Scientist: The target is a bacterial type II toxin-antitoxin system RelE/ParE family toxin: MRIVFRARALRHLREIEHHIDQDNPKAAARVIVRLESAINTLADHPFSAPAGTVRGTRQLTVSGSRYLVVYLVGDDEVTILAVLHAARHIRS

The starting nanobody, numbered sequentially along its chain, is: QVQLVESGGGLVQAEGSLRLSCLVSGDTLSKYSVGWYRQAPGKQREFVARIFPFGATDYADSVRGRFTISKDNSKKTLYLQMGSLQPEDTAVYYCRLLAGDSYWGQGTQVTVSS

A model of the two together, with the target as the first chain:
Amino acid sequence: MRIVFRARALRHLREIEHHIDQDNPKAAARVIVRLESAINTLADHPFSAPAGTVRGTRQLTVSGSRYLVVYLVGDDEVTILAVLHAARHIRS
Amino acid sequence: QVQLVESGGGLVQAEGSLRLSCLVSGDTLSKYSVGWYRQAPGKQREFVARIFPFGATDYADSVRGRFTISKDNSKKTLYLQMGSLQPEDTAVYYCRLLAGDSYWGQGTQVTVSS
């Protein structure tokens, strides 16, 4: 399947890269490569991630990072909606 | 070793066009994000455009609609087609590859005269 990005998702990737690059350019490159690799797997395995909290979306947690990818699966394409920092989970 | 070599810069009149090339060593161009940055005298280096391994592109707002990024994996070459050039596009243009580390070319000068 084809991978398509919403403008918001592209801005998220640019912001992530820029933010990390200020302090650690090697870490920035590594994080971007990890995110790109995870997104690329969705072309062949679009249903591998669980359903998201928003109806119709799926959320892929990117191993070895604090990020998740929110996306939609269409007939011929996977649409990347956002790349978000995983929310911290607090338990009692 | 990853090496990046830019070419195609020069002097051009306003409203003109120019095509930059970046030769990328090894089999890295097809695998990683690659893009263009620029630095004008007295300014910080800024993002211009990026192309992802899967073909998606992103542009800075200042160049959207005027510049087109593309690549040819068989020629190991990244391109930037620049149209409707203005004096504020004058800068040294750098090719950048994000592959486990951040790699930069030496840069190519673009000068747009009024």

Colleague: All structures and binding effects here are computed by a model, not measured.

Scientist: What does T28D/F54N/D58E do?

Colleague: In CDR1, Thr28 has no steady contact. In CDR2, Phe54 packs against target Phe5, Glu36 and Ile39, while Asp58 touches target Leu10 and forms a salt bridge with Arg14. Predicted affinity falls sharply, and no reliable pose emerges. Polar asparagine may suit that largely hydrophobic patch poorly, though the mutations can't be separated.

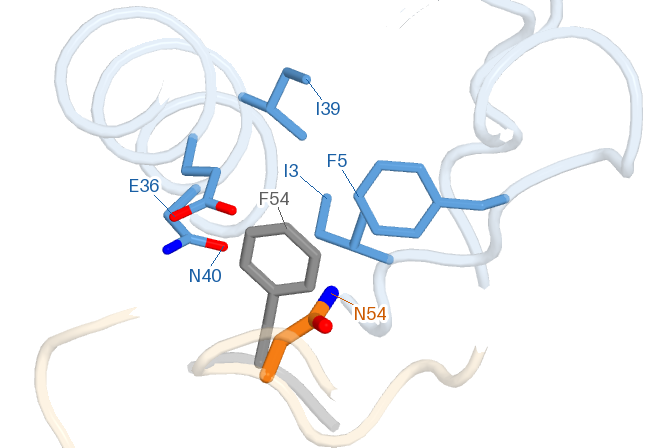
F54N near target Phe5, Glu36 and Ile39, with the old side chain gray, the new one orange and target residues blue. Here and below, any dashes link polar atoms that lie close in one sampled model; the text goes by what most predictions agree on, which may be fewer bonds.

Scientist: And R50H/F52M/D58F?

Colleague: Besides Asp58, this changes CDR2's Arg50, which pairs with target Glu17, and Phe52, which rests on target Leu10, Leu13 and Glu36. It is predicted to bind far worse. The model can't place it confidently, plausibly because both charge pairs are removed.

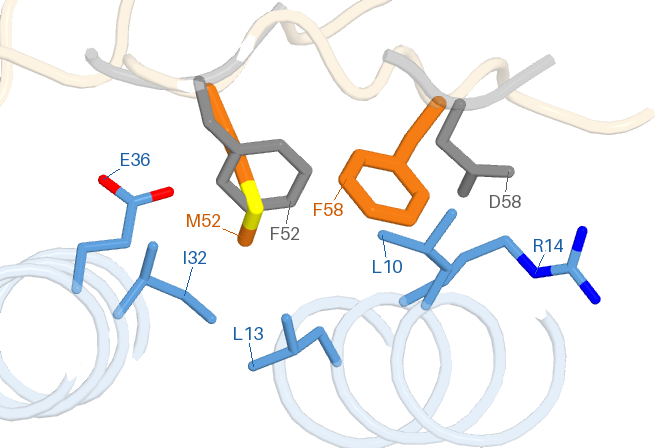
F52M/D58F beside target Leu10, Leu13, Arg14 and Glu36.

Scientist: What about F54Y/D58R/A99G?

Colleague: Phe54 and Asp58 hold the contacts described, and CDR3's Ala99 grazes target Ala29 and Val33. Predicted affinity drops steeply, leaving the pose uncertain. An arginine facing target Arg14 would turn attraction into repulsion, which may contribute.

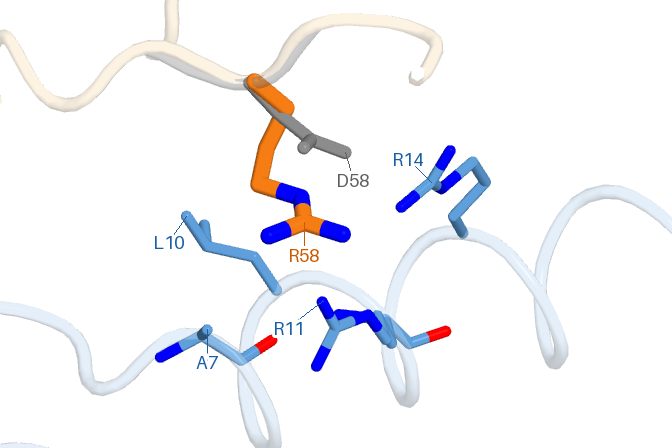
D58R, laid onto the baseline pose, near target Leu10 and Arg14.

Scientist: What happens with D101G alone?

Colleague: Asp101, in CDR3, lies against target Lys26. Predicted affinity is essentially unchanged. Glycine only brushes target Ala29, so the lysine contact seems dispensable. The starting design remains the baseline.

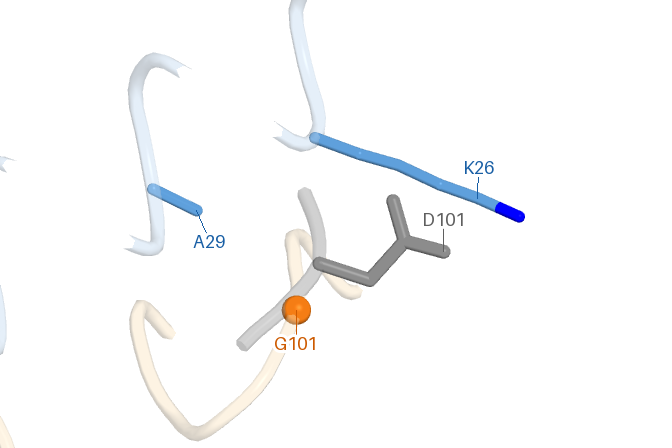
D101G with target Lys26 and Ala29.

Scientist: And Y32R?

Colleague: Tyr32, in CDR1, leans on target Val33. The variant is predicted to bind about as well, and isn't kept. Arginine finds no steady partner, suggesting the tyrosine's contact adds little.

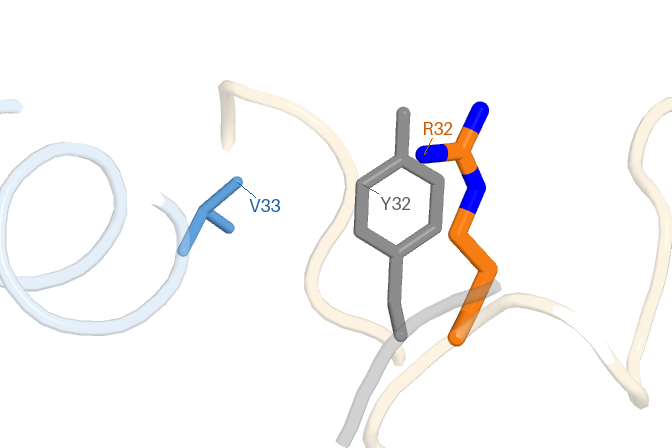
Y32R next to target Val33.

Scientist: How does F52P/P53V/S102T fare?

Colleague: Phe52 covers target Leu10, Leu13 and Glu36, neighbouring Pro53 also meets that glutamate, and CDR3's Ser102 skims target Pro25 and Ala29. Predicted affinity falls. Pro52 hardly reaches the target, Val53 has no steady contact, and Tyr32 leaves target Val33, although Thr102 settles against target Ala29. Uncovering the leucines is a likely cost.

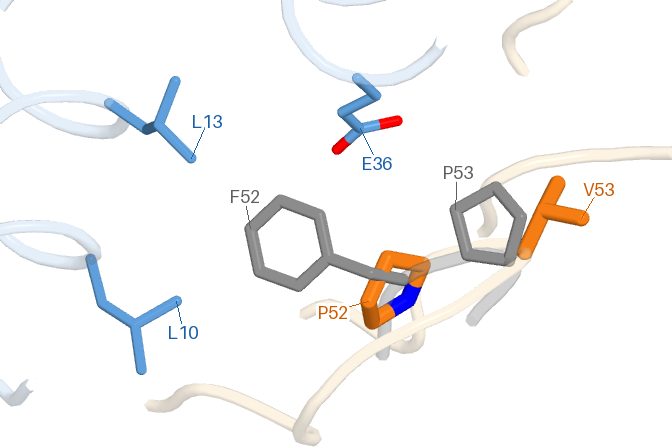
F52P/P53V with target Leu10, Leu13 and Glu36.

Scientist: What about Y32T/T57I/S102D?

Colleague: Tyr32 rests on target Val33, CDR2's Thr57 grazes target Leu10, and Ser102 is at the interface's edge. This is predicted to bind worse. Thr32 loses its contact, Ile57 and Asp102 touch only lightly, and Phe54 gains target Ile3. These shifts don't clearly explain the decline.

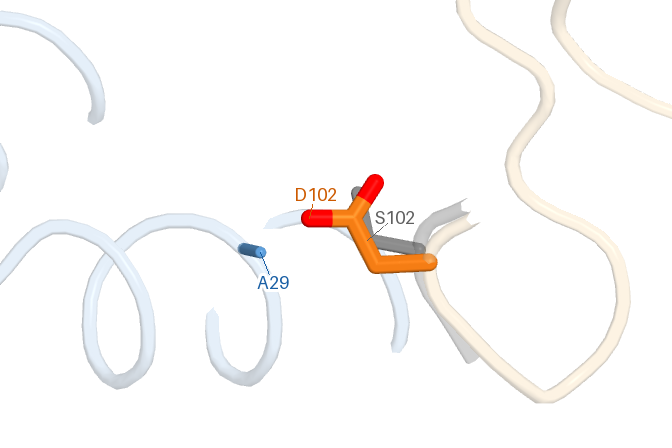
S102D near target Ala29, with the old binder laid onto the new pose.

Scientist: And Y32M/F54Y/R96Y?

Colleague: Along with Tyr32 and Phe54, this replaces CDR3's Arg96, which forms salt bridges with target Glu17 and Asp21. Predicted affinity plunges, with no dependable pose. Tyrosine can't supply arginine's charge, and an added hydroxyl at position 54 might also fit badly.

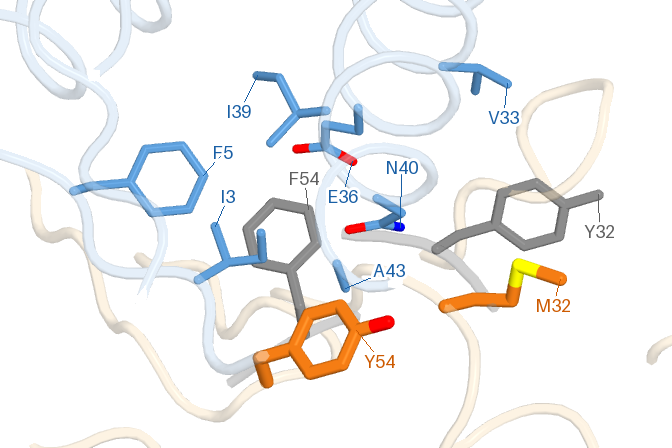
F54Y/Y32M with target Phe5, Val33, Glu36 and Ile39.

Scientist: What does R96E do by itself?

Colleague: It reverses the charge facing target Glu17 and Asp21. The nanobody is predicted to bind worse, and its placement becomes uncertain. Glutamate would repel both acids, so this site probably favors a positive side chain.

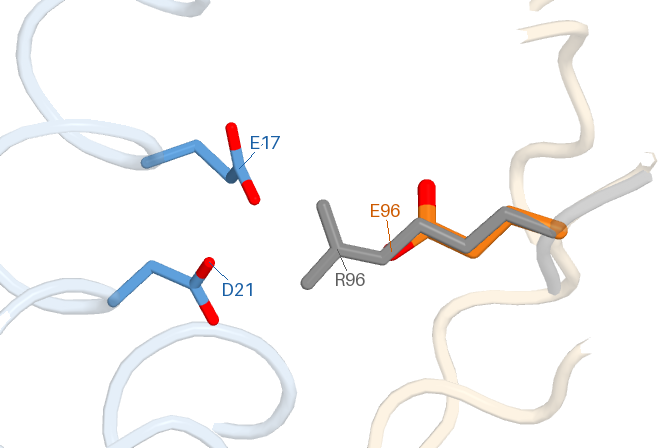
R96E, laid onto the baseline pose, facing target Glu17 and Asp21.

Scientist: How about P53L/D58S/Y59V?

Colleague: All are in CDR2: Pro53 meets target Glu36, Asp58 pairs with target Arg14, and Tyr59 brushes that arginine. Predicted affinity falls a long way, and no convincing complex forms. Serine can't keep the salt bridge, though the other mutations may share the cost.

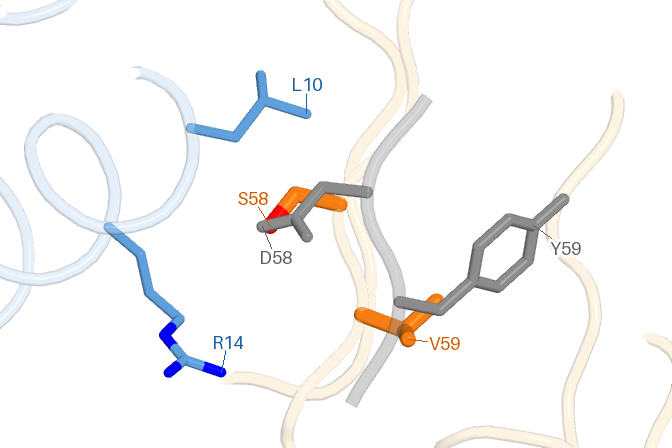
D58S/Y59V beside target Leu10 and Arg14.

Scientist: And A56G/L98G/S102G?

Colleague: CDR2's Ala56 touches target Phe5, CDR3's Leu98 nestles against target Glu17, Ala29 and Ile32, and Ser102 makes glancing contact. The variant is predicted to bind much worse, without a trustworthy pose. Glycines remove packing surface and may loosen both loops.

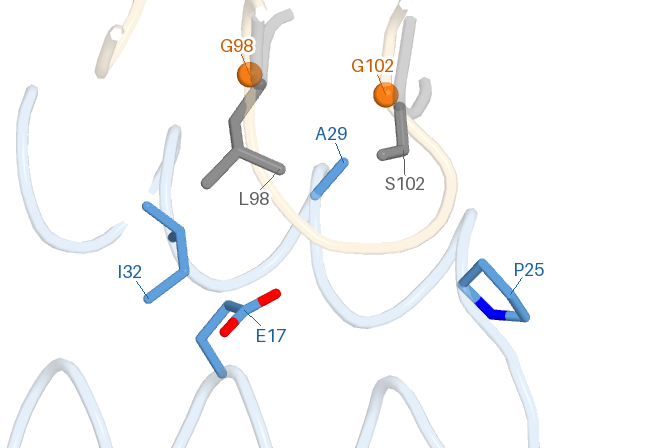
L98G/S102G, laid onto the baseline pose, near target Glu17, Pro25, Ala29 and Ile32.

Scientist: What comes of F52Y/P53A/A99S?

Colleague: Phe52 sits on target Leu10, Leu13 and Glu36, Pro53 meets that glutamate, and Ala99 skims target Ala29 and Val33. Predicted affinity rises sharply, making this the new baseline. Tyr52 keeps both leucines and reaches target Ile32, while Ala53 makes a backbone hydrogen bond to target Glu36. Ser99 still touches only lightly. Phe54 gains target Leu13, while Ala56 slips off target Phe5 and Asp58 off target Leu10.

Unlike proline, alanine has a backbone NH to donate, which may help, but this step isolates no single mutation.

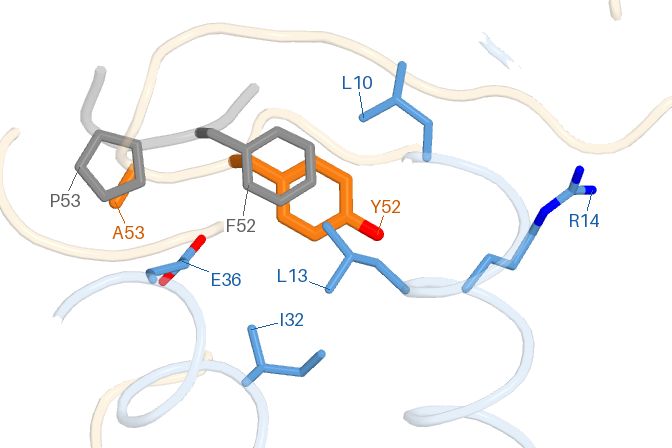
F52Y/P53A among target Leu10, Leu13, Ile32 and Glu36.

Scientist: From there, what does Y32D/D58T/L98V do?

Colleague: Tyr32 now just grazes target Val33, Asp58 still pairs with target Arg14, and Leu98 rests on target Ala29. It is predicted to bind far worse than the baseline. The pose is unresolved; losing the charge pair and shortening the leucine could both matter.

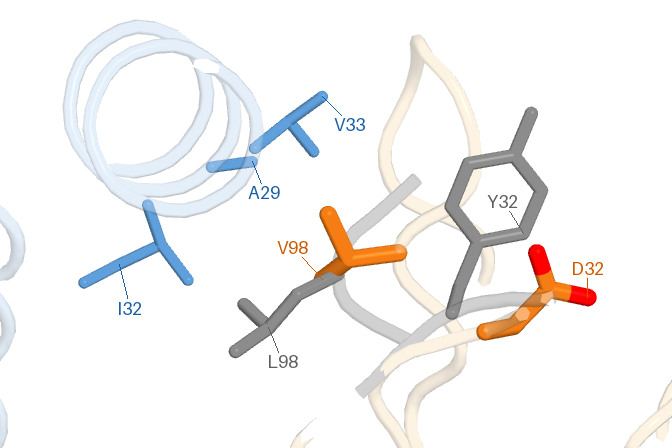
L98V/Y32D near target Ala29, Ile32 and Val33.

Scientist: And A56P?

Colleague: In this baseline, Ala56 lies against target Leu10. Predicted affinity falls steeply. Proline does add target Phe5, and the binder's Tyr37, Tyr52 and Phe54 gain target Glu17, Glu36 and Asn40, respectively. But Ala53 loses its hydrogen bond, Tyr52 leaves target Ile32, and Phe54 leaves target Leu13. The rigid ring probably reshapes CDR2 at a cost the new contacts can't repay.

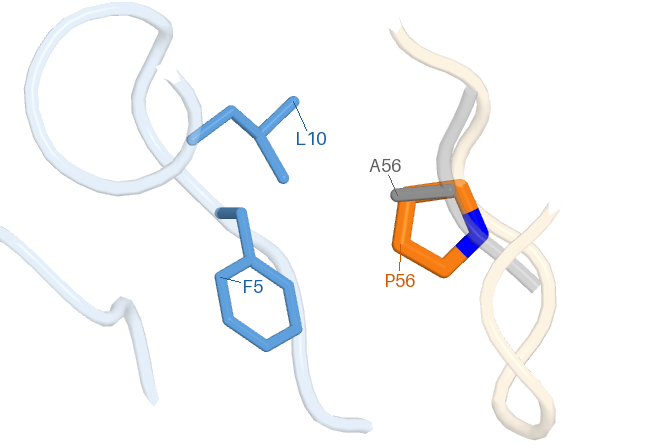
A56P beside target Phe5 and Leu10.

Scientist: What about D101G on this baseline?

Colleague: Here Asp101 only skims target Lys26 and Ala29. Predicted affinity holds about level, and the baseline stays. Glycine still brushes the alanine, again suggesting a tolerant position.

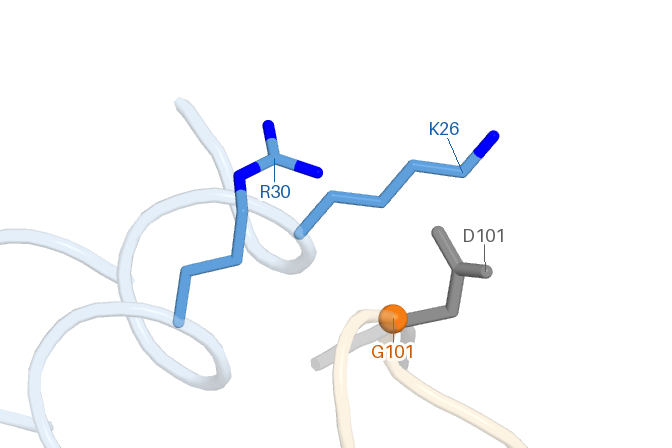
D101G near target Lys26 and Arg30.

Scientist: And F54L?

Colleague: Phe54 currently contacts target Phe5, Leu10, Leu13 and Glu36. The variant is predicted to bind far better, and is kept. Leu54 packs against target Phe5, Glu36, Ile39 and Asn40, and its backbone hydrogen-bonds to that glutamate. The binder's Tyr52, Ala56 and Asp101 also regain target Glu36, Phe5 and Lys26, respectively. A smaller, branched hydrophobe probably lets the loop seat more snugly against the helix.

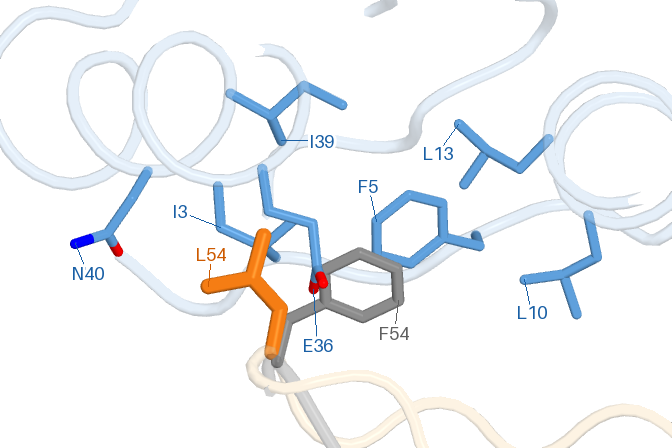
F54L among target Phe5, Leu10, Leu13, Glu36, Ile39 and Asn40.

Scientist: Which design is best overall?

Colleague: The one carrying F52Y/P53A/F54L/A99S, which has a confidently modelled interface and is predicted to bind far better than the start: QVQLVESGGGLVQAEGSLRLSCLVSGDTLSKYSVGWYRQAPGKQREFVARIYALGATDYADSVRGRFTISKDNSKKTLYLQMGSLQPEDTAVYYCRLLSGDSYWGQGTQVTVSS

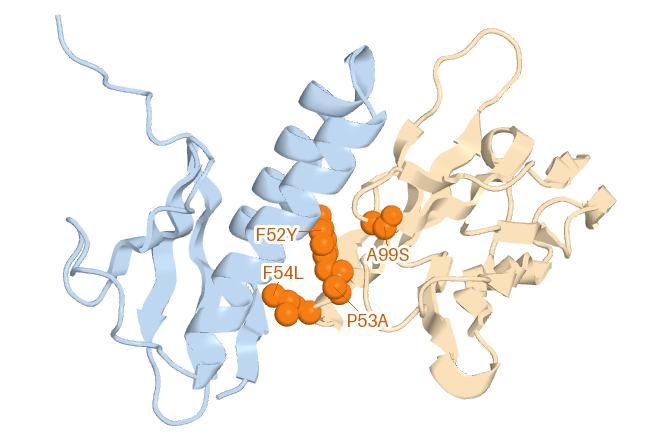
The whole final complex, with the target pale blue, the binder pale orange and side chains that differ from the start as orange spheres.

Scientist: So what does this target want from a binder?

Colleague: The predictions favor a closely fitted CDR2 supported by complementary charges. On the binder, that means an aromatic residue at 52 over target Leu10, Leu13 and Ile32, and leucine at 54 against target Phe5 and Ile39. The backbone at 53 and 54 should be free to hydrogen-bond with target Glu36, which the binder's Ser33 also engages. Alanine suits binder position 56, and Leu98 covers target Ala29 and Ile32.

They also favor binder Arg96 facing target Glu17 and Asp21, Arg50 facing that same glutamate, and Asp58 facing target Arg14. Of these, only Arg96 is changed alone, so the other assignments are less certain. Binder positions 32 and 101 tolerate the single mutations tried.

The predictions argue against an acid at binder position 96 or proline at 56 and, more tentatively, against replacing Asp58, putting polar groups at 54 or stripping the side chains from 52 and 98.